# Recognition of NP_4416A by an antibody Fv

A single glutamate stood out on the target, the DNA-binding protein NP_4416A from Halobacteria. Set in a helix, it was met by loops from both chains of the starting antibody Fv. Nearby lay a hydrophobic patch and a mixture of acidic and basic side chains.

Target: MSGEPTDEDLEELRKKKMEQLKEQGGEGQSEAAEAQRQQAEAQKKAILRKTLTDGARKRLNTVQMSKPQFGEKVEQQIVALAQSGRIQGKIDEEKMKELLQEMKPDSQSFDIKRR

Starting design: VH: EVQLQESGPSLVKPSQTLSLTCSVTGDDLVLSRQSWIRKFPGNKLEYMGYINPQGQTGYHPSLKSRISITRDTSKNQYYLQLNSVTTEDTATYYCASGLLDVWGAGTTVTVSS VL: DIVLTQSPATLSVTPGDSVSLSCRASQSVSNYLHWYQQKSHESPRLLIKYASTSVSGIPSRFSGSGSGTDFTLSINSVETEDFGMYFCQQSYSKLWTFGGGTKLEIK

Predicted complex (target, then binder):
């Protein structure tokens, strides 16, 4: 009956942490996991270079500097489309501008049901 | 180069469902907003709704209860469904892409018994 | 819902005249206002994007100005092929809207 964590409490907290890392794509800090992460990043960069013009990449990078989570979402969608073979040419700067505007979340997505 | 072409019936009876297909060439179906627009007799344009690259839709409030816009990316097509049509739905229907810089040729649909 | 009001509804002119068409928004749309031409039996054609940006292939006699709520399409020295309908359209909100149109006709 203490406020101190038990062994069961610590194990539950550890399991929660591992699940959180798994959901974030992290599998621990082993040398093999880090090598796989670096290879995945290299493949992503190669796909983006093949798929985006220099102007489009610059525009996306600017958004990523100010809104990193939004920029990552846009990147992931472009990579998925390219890997599925749905992109036949390069995305130029004007198309990137349109795509960024279309994917921008609604201004302030707060719950409107609260009063 | 992006090209769009509407297809579907030219005559629909009242209370039936109007179904149109837009065939898209190029990458725009997965990279750009795809829209449906109609022109009424009297030269008034109405933006009916869209489907965006993420598959999200938005509809004109007056059509919200009877309109559906869907797509099939494997066929490079997107679709308009308009339920319970009346003679007031008689119009030329256009599909358009992106910032409405590319349009189909349009298809005239008459709603008549 | 953003309402775009175009005026005049009809504009009768002689070829060679210079004209201005108005589009007024019910709330600010910044520069997210675009102009289209539609001739009889044709699809709409984009003339001006983002209030004042020229579009490739469009004659330079077409120009646009304005921001916020008040926008103008100008045609310097109207030619016979310019007669038809003109529409403004906003892309500021998720749901886009058109103005009611201006008919440009020969006097």
């Amino acid at each position: 009956m203490s406020g101190e964590p038990t062994d069961e409490d610590l194990e539950e907290l550890r399991k929660k942490k591992m699940e959180q890392l798994k959901e974030q794509g992290g599998e621990g800090q082993s040398e093999a996991a880090e090598a796989q992460r670096q290879q995945a990043e290299a493949q992503k960069k190669a796909i983006l270079r093949k798929t985006l013009t220099d102007g489009a990449r610059k525009r996306l990078n600017t958004v990523q500097m100010s809104k990193p989570q939004f920029g990552e979402k846009v990147e992931q969608q472009i990579v998925a489309l390219a890997q599925s073979g749905r992109i036949q040419g390069k995305i130029d700067e004007e198309k990137m501008k349109e795509l960024l505007q279309e994917m921008k979340p609604d201004s302030q997505s707060f719950d409107i049901k609260r009063r | 180069e992006v090209q769009l072409q509407e297809s579907g019936p030219s005559l629909v009876k009242p209370s039936q469902t109007l179904s149109l297909t837009c065939s898209v060439t190029g990458d725009d179906l997965v990279l750009s907003r795809q829209s449906w627009i109609r022109k009424f007799p009297g030269n008034k344009l109405e933006y009916m709704g869209y489907i965006n690259p993420q598959g999200q839709t938005g509809y004109h409030p007056s059509l919200k209860s009877r309109i559906s816009i869907t797509r099939d990316t494997s066929k490079n097509q997107y679709y308009l469904q308009l339920n319970s049509v009346t003679t007031e739905d008689t119009a030329t229907y256009y599909c358009a892409s992106g910032l409405l810089d590319v349009w189909g040729a349009g298809t005239t649909v008459t709603v008549s018994s | 819902d953003i309402v775009l009001t175009q005026s005049p509804a009809t504009l009768s002119v002689t070829p060679g005249d210079s004209v201005s068409l108005s589009c007024r928004a019910s709330q600010s749309v910044s520069n997210y206002l675009h102009w289209y031409q539609q001739k009889s039996h044709e699809s709409p054609r984009l003339l001006i994007k983002y209030a004042s940006t020229s579009v490739s292939g469009i004659p330079s006699r077409f120009s646009g100005s304005g921001s916020g709520t008040d926008f103008t399409l100008s045609i310097n020295s109207v030619e016979t092929e310019d007669f038809g309908m003109y529409f403004c359209q906003q892309s500021y909100s998720k749901l886009w809207t058109f103005g009611g149109g201006t008919k440009l006709e020969i006097k």

All structures and binding changes described here were predicted by computation, not observed in experiments. Residues are numbered sequentially along each chain. Each variant was made from the template, meaning the best design so far, and compared with it.

## 1. Heavy-chain Leu31 to Gly

Leu31, in CDR-H1, rested against target Ile87 and Ile91. As a result of its substitution with glycine, predicted affinity fell sharply, and no reliable binding mode emerged. Removing the side chain probably left the hydrophobic patch uncovered.

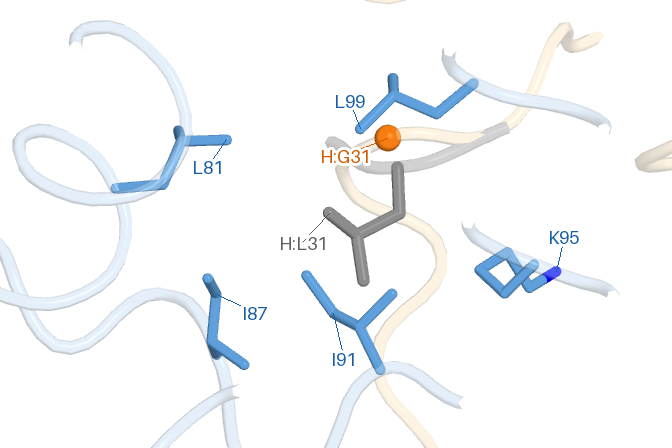
Heavy-chain Leu31 to Gly, with the old side chain gray, the new residue orange and target residues, including Ile87 and Ile91, blue. Here and below, any dashes link polar atoms that lie close in one sampled model; only those that persist from model to model count as bonds in the text.

## 2. Heavy-chain Leu99 to Tyr and light-chain Lys49 to Asn

Leu99, in CDR-H3, grazed target Glu98, while framework Lys49 formed a salt bridge with target Glu94. If tested, this variant was expected to finish far behind the template. It could not be placed with confidence. The lost charge pair, the bulkier ring or both may have been responsible.

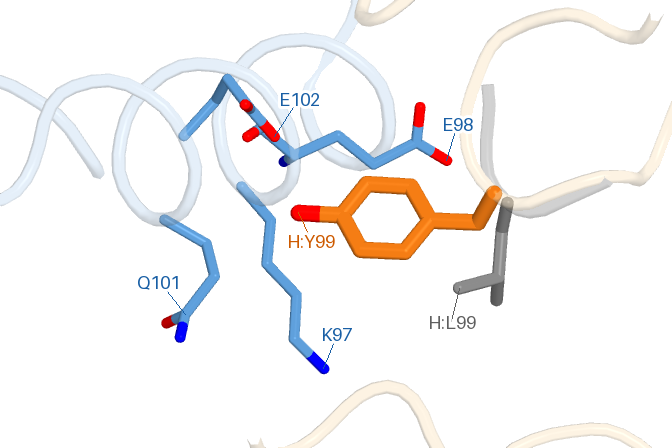
Heavy-chain Leu99 to Tyr, with target Lys97, Glu98, Gln101 and Glu102.

## 3. Heavy-chain Asp27 to Trp and Asn52 to Tyr

Asp27, in CDR-H1, hydrogen-bonded to the target backbone at Gln88 and Gly89, and Asn52, in CDR-H2, lay against the central glutamate, target Glu102. With both substitutions, modelled engagement was severely impaired and the orientation uncertain. Either aromatic ring may have crowded a space suited to a small polar group.

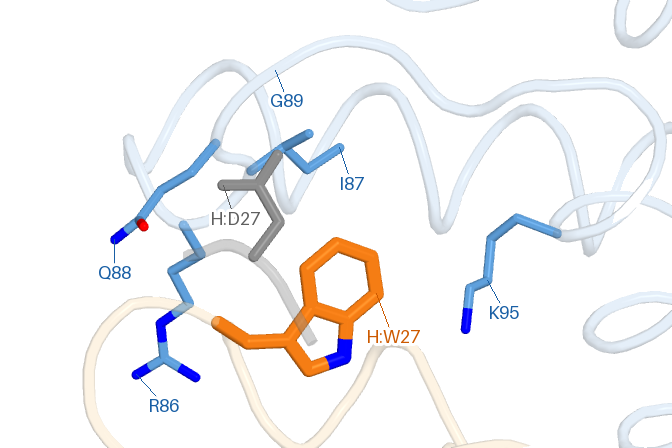
Heavy-chain Asp27 to Trp, with target Arg86, Gln88, Gly89 and Lys95.

## 4. Heavy-chain Asp28 to Glu and Leu99 to Asn

Asp28, in CDR-H1, made a salt bridge with target Lys95, and heavy-chain Leu99 brushed target Glu98. After these substitutions, computed affinity was much lower, with no dependable structure. Since the charge was retained, the acid's extra length or the loss of leucine's hydrophobic surface was a plausible cause.

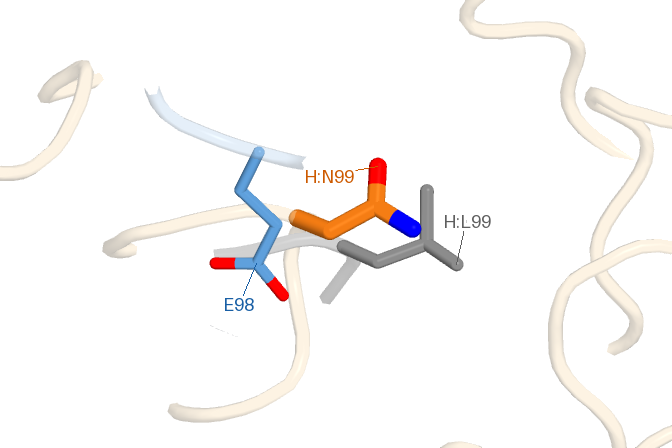
Heavy-chain Leu99 to Asn, with target Glu98.

## 5. Heavy-chain Asn52 to Asp

Asn52 sat against target Glu102, and aspartate offered nearly the same shape with a negative charge. Under this substitution, predicted binding was far worse and the complex poorly defined. Repulsion between neighbouring carboxylates was the likeliest explanation.

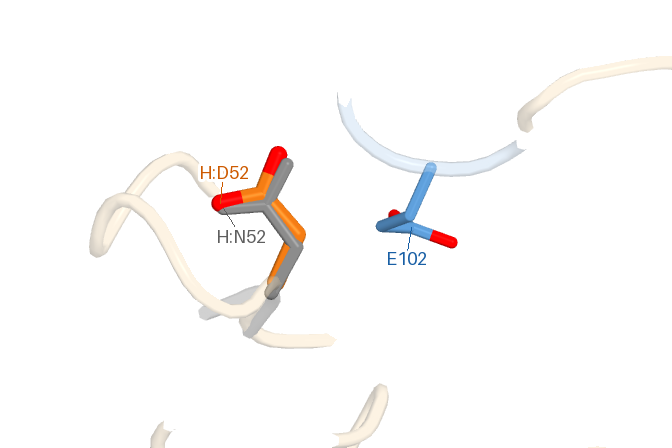
Heavy-chain Asn52 to Asp, with target Glu102.

## 6. Heavy-chain Gln54 to Asn

Gln54, in CDR-H2, touched target Gln77 and Met103. As a result of shortening it by one methylene group, modelled affinity dropped steeply, and no convincing arrangement remained. Because the amide was kept, the loss suggested that reach mattered here.

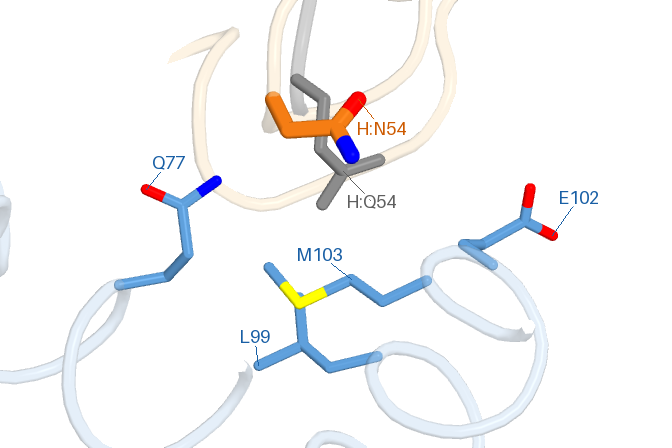
Heavy-chain Gln54 to Asn, with target Gln77 and Met103.

## 7. Heavy-chain Tyr50 to Thr

This CDR-H2 tyrosine made only glancing contact with target Glu102. The threonine variant was predicted to trail the template badly, and its placement was unresolved. So faint a contact did not explain the loss, though the ring may have supported neighbouring binder residues.

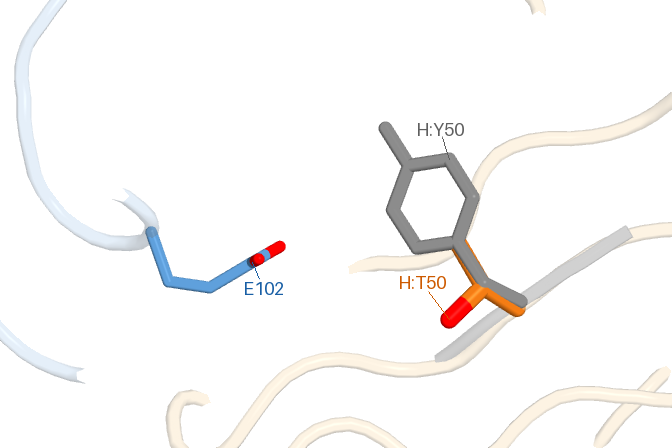
Heavy-chain Tyr50 to Thr, with target Glu102.

## 8. Heavy-chain Tyr50 to Glu and Asn52 to Tyr

Both original residues bordered target Glu102, Tyr50 only lightly. When the binder took on this pair, its computed engagement was greatly weakened, leaving no trustworthy geometry. An acid near the glutamate, the lost ring at position 50 or added bulk at 52 could each have contributed.

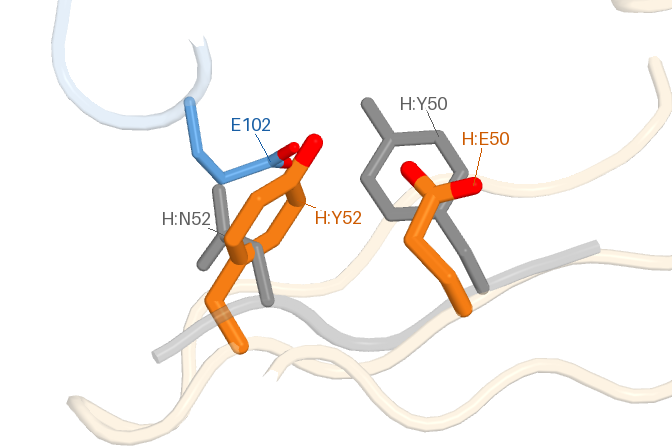
Heavy-chain Tyr50 to Glu and Asn52 to Tyr, with target Glu102.

## 9. Light-chain Lys94 to Arg

Lys94, in CDR-L3, hydrogen-bonded to the backbone of target Glu102 and Lys104. After the substitution, predicted affinity was about the same, and the starting design remained the template. Arginine kept those bonds and added packing and a salt bridge with target Asp106. The cost of desolvating the new pair may have offset its benefit.

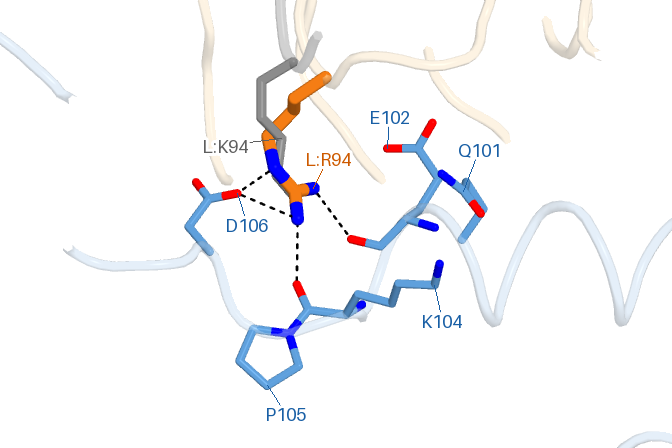
Light-chain Lys94 to Arg, with target Glu102, Lys104 and Asp106.

## 10. Heavy-chain Gln54 to Lys and Asp101 to Arg

Gln54 lay against target Gln77 and Met103, whereas Asp101, in CDR-H3, had no persistent target contact. Under these substitutions, modelled binding was better, and the variant became the template.

Lys54 kept the Met103 contact despite approaching the like charge of target Lys73. Arg101 found no steady partner, but heavy-chain Asp27 gained a salt bridge with target Lys95. Lysine's long chain or the binder's more positive charge might have helped, though neither substitution could be credited alone.

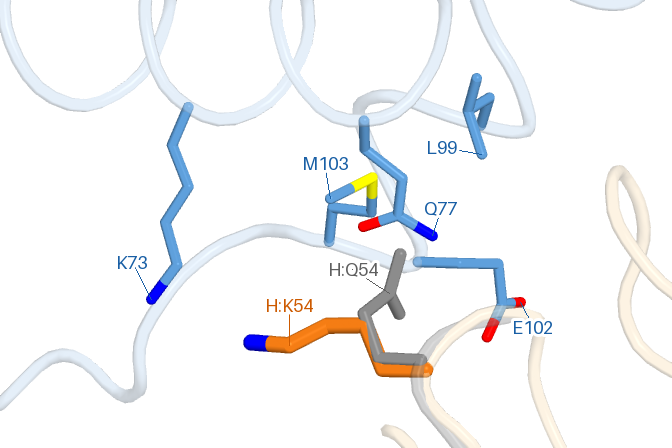
Heavy-chain Gln54 to Lys, with target Lys73, Gln77 and Met103.

## 11. Heavy-chain Val30 to Gly

Val30, in CDR-H1, leaned on target Leu81. As a result of the substitution, predicted affinity increased, and Gly30 was carried into the template.

The backbones of Gly30 and heavy-chain Pro53 now hydrogen-bonded to target Gln77, and heavy-chain Leu31 regained contact with target Ile87. Removing the branched side chain probably let the loops settle closer to the helix.

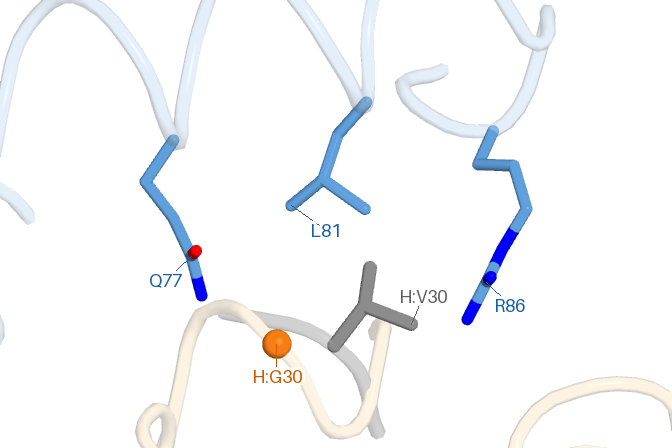
Heavy-chain Val30 to Gly, with target Gln77, Leu81 and Arg86.

## 12. Heavy-chain Arg33 to Asn

Arg33, in CDR-H1, lay along target Glu102 and formed a salt bridge with it. In a test, the variant was expected to fall far short of the template. No credible complex was found, probably because short, neutral asparagine supplied neither the reach nor the charge.

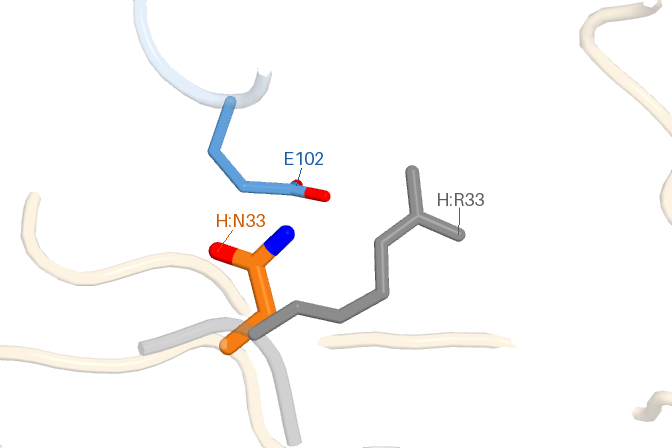
Heavy-chain Arg33 to Asn, with target Glu102.

## 13. Heavy-chain Leu99 to Tyr

This leucine, which skimmed target Glu98, was now replaced with light-chain Lys49 left intact. Predicted engagement was badly impaired, and the binding mode was unclear. Tyrosine alone was therefore enough to harm this template. The slight contact did not reveal why, although the ring may have fitted poorly within CDR-H3.

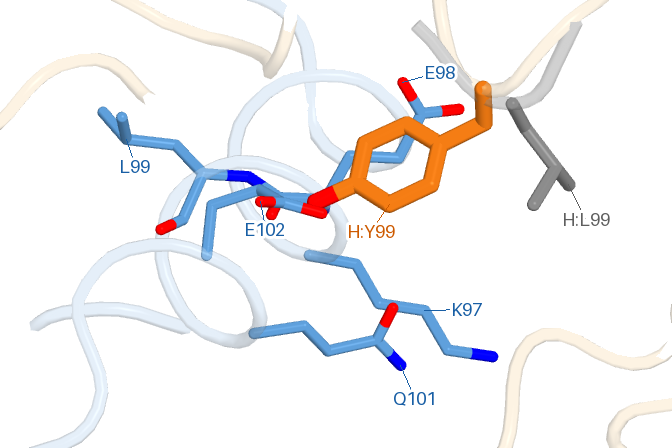
Heavy-chain Leu99 to Tyr, with target Lys97, Glu98 and Gln101.

## 14. Heavy-chain Arg33 to Lys and Lys54 to His

Arg33 paired with target Glu102, while Lys54 touched target Met103 and hydrogen-bonded to its backbone. After both substitutions, computed affinity was far lower, and contacts could not be assigned. Lysine may have been a poor stand-in for arginine's flat guanidinium group, or histidine may have lacked the reach needed at position 54.

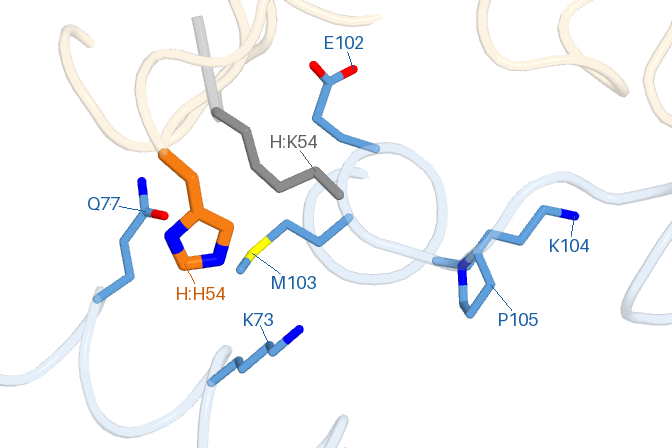
Heavy-chain Lys54 to His, with target Lys73, Gln77 and Met103.

## 15. Light-chain Tyr50 to Asp

This CDR-L2 tyrosine lightly brushed target Lys97 and Glu98. Under the substitution, predicted binding was much worse. The binder shifted, Asp50 made no lasting target contact, and heavy-chain Leu31 lost its packing against target Lys95. A new acid may have been unwelcome near target Glu94 and Glu98.

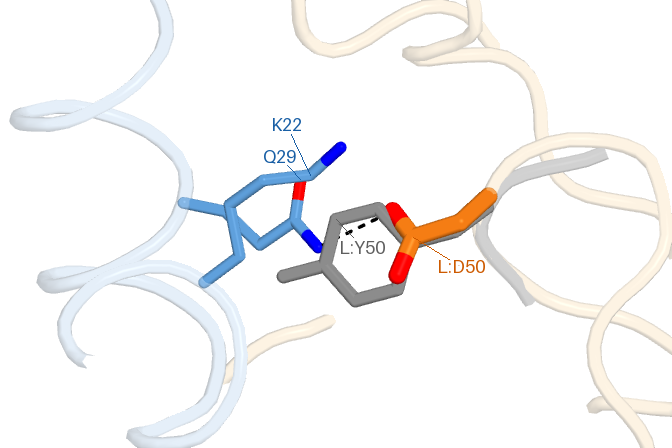
Light-chain Tyr50 to Asp, with the earlier binder laid onto the new pose and target Lys22 and Gln29 drawn.

## 16. Heavy-chain Arg33 to Ser and Gly98 to Leu

Arg33 held its salt bridge with target Glu102, and Gly98, in CDR-H3, just reached target Glu98. The variant was predicted to come out far behind the template, with no settled orientation. The loss agreed with the other Arg33 substitutions, although leucine could also have crowded the loop.

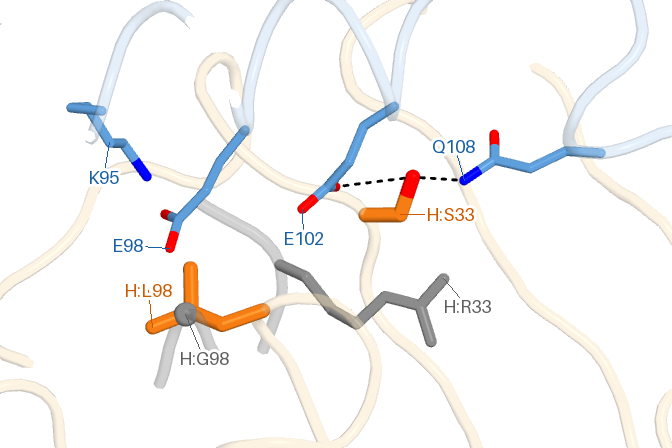
Heavy-chain Arg33 to Ser and Gly98 to Leu, with target Lys95, Glu98 and Glu102.

## 17. Heavy-chain Ser32 to Ala and Leu99 to Gly

Ser32, in CDR-H1, hydrogen-bonded to target Lys95, and heavy-chain Leu99 made marginal contact with target Glu98. With both trimmed, modelled engagement was greatly reduced and no firm placement emerged. The missing hydroxyl, a loosened CDR-H3 or both could have accounted for it.

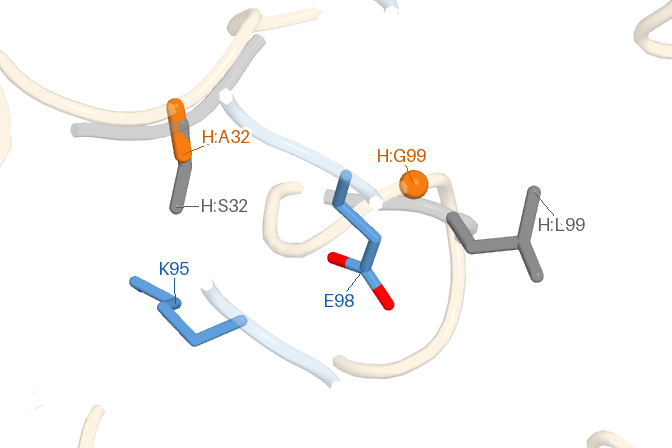
Heavy-chain Ser32 to Ala and Leu99 to Gly, with target Lys95 and Glu98.

## The final design and the target's preferences

Variant 11 was the best overall, carrying heavy-chain Val30 to Gly, Gln54 to Lys and Asp101 to Arg. It was predicted to bind far better than the starting design, with moderate confidence in the modelled interface.

Final design: VH: EVQLQESGPSLVKPSQTLSLTCSVTGDDLGLSRQSWIRKFPGNKLEYMGYINPKGQTGYHPSLKSRISITRDTSKNQYYLQLNSVTTEDTATYYCASGLLRVWGAGTTVTVSS VL: DIVLTQSPATLSVTPGDSVSLSCRASQSVSNYLHWYQQKSHESPRLLIKYASTSVSGIPSRFSGSGSGTDFTLSINSVETEDFGMYFCQQSYSKLWTFGGGTKLEIK

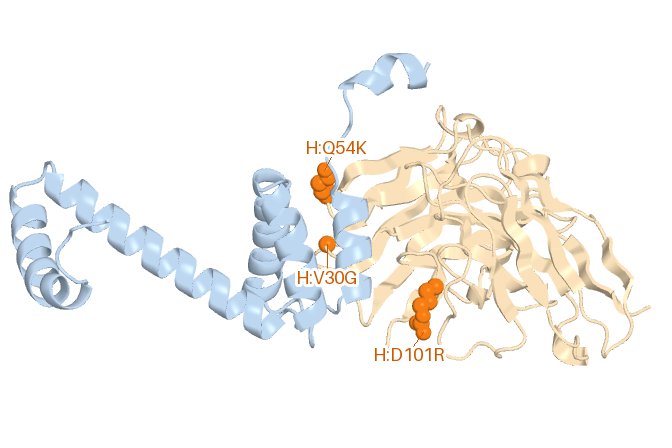
The final complex, with the target pale blue, the binder pale orange and the substituted side chains as orange spheres.

On the heavy chain, the predictions favored arginine at 33 against target Glu102, with a small, neutral Asn52 beside it, and hydrophobic Leu31 against target Leu81, Ile87 and Ile91. They preferred glycine at 30, whose backbone met target Gln77, and a long, flexible side chain at 54 to reach target Met103. Among the polar contacts, heavy-chain Asp27 and Ser32 engaged target Lys95, and heavy-chain Asp28 now paired with target Arg86.

On the light chain, the favored design set Lys49 against target Glu94 and Lys94 against target Asp106, with arginine serving about equally well at 94.

The predictions disfavored acids at heavy-chain 52 and light-chain 50, and shortened side chains at heavy-chain 31, 33 and 54. They also cautioned against treating faint contacts as dispensable, since every variant that replaced heavy-chain Leu99 or either chain's Tyr50 fared far worse.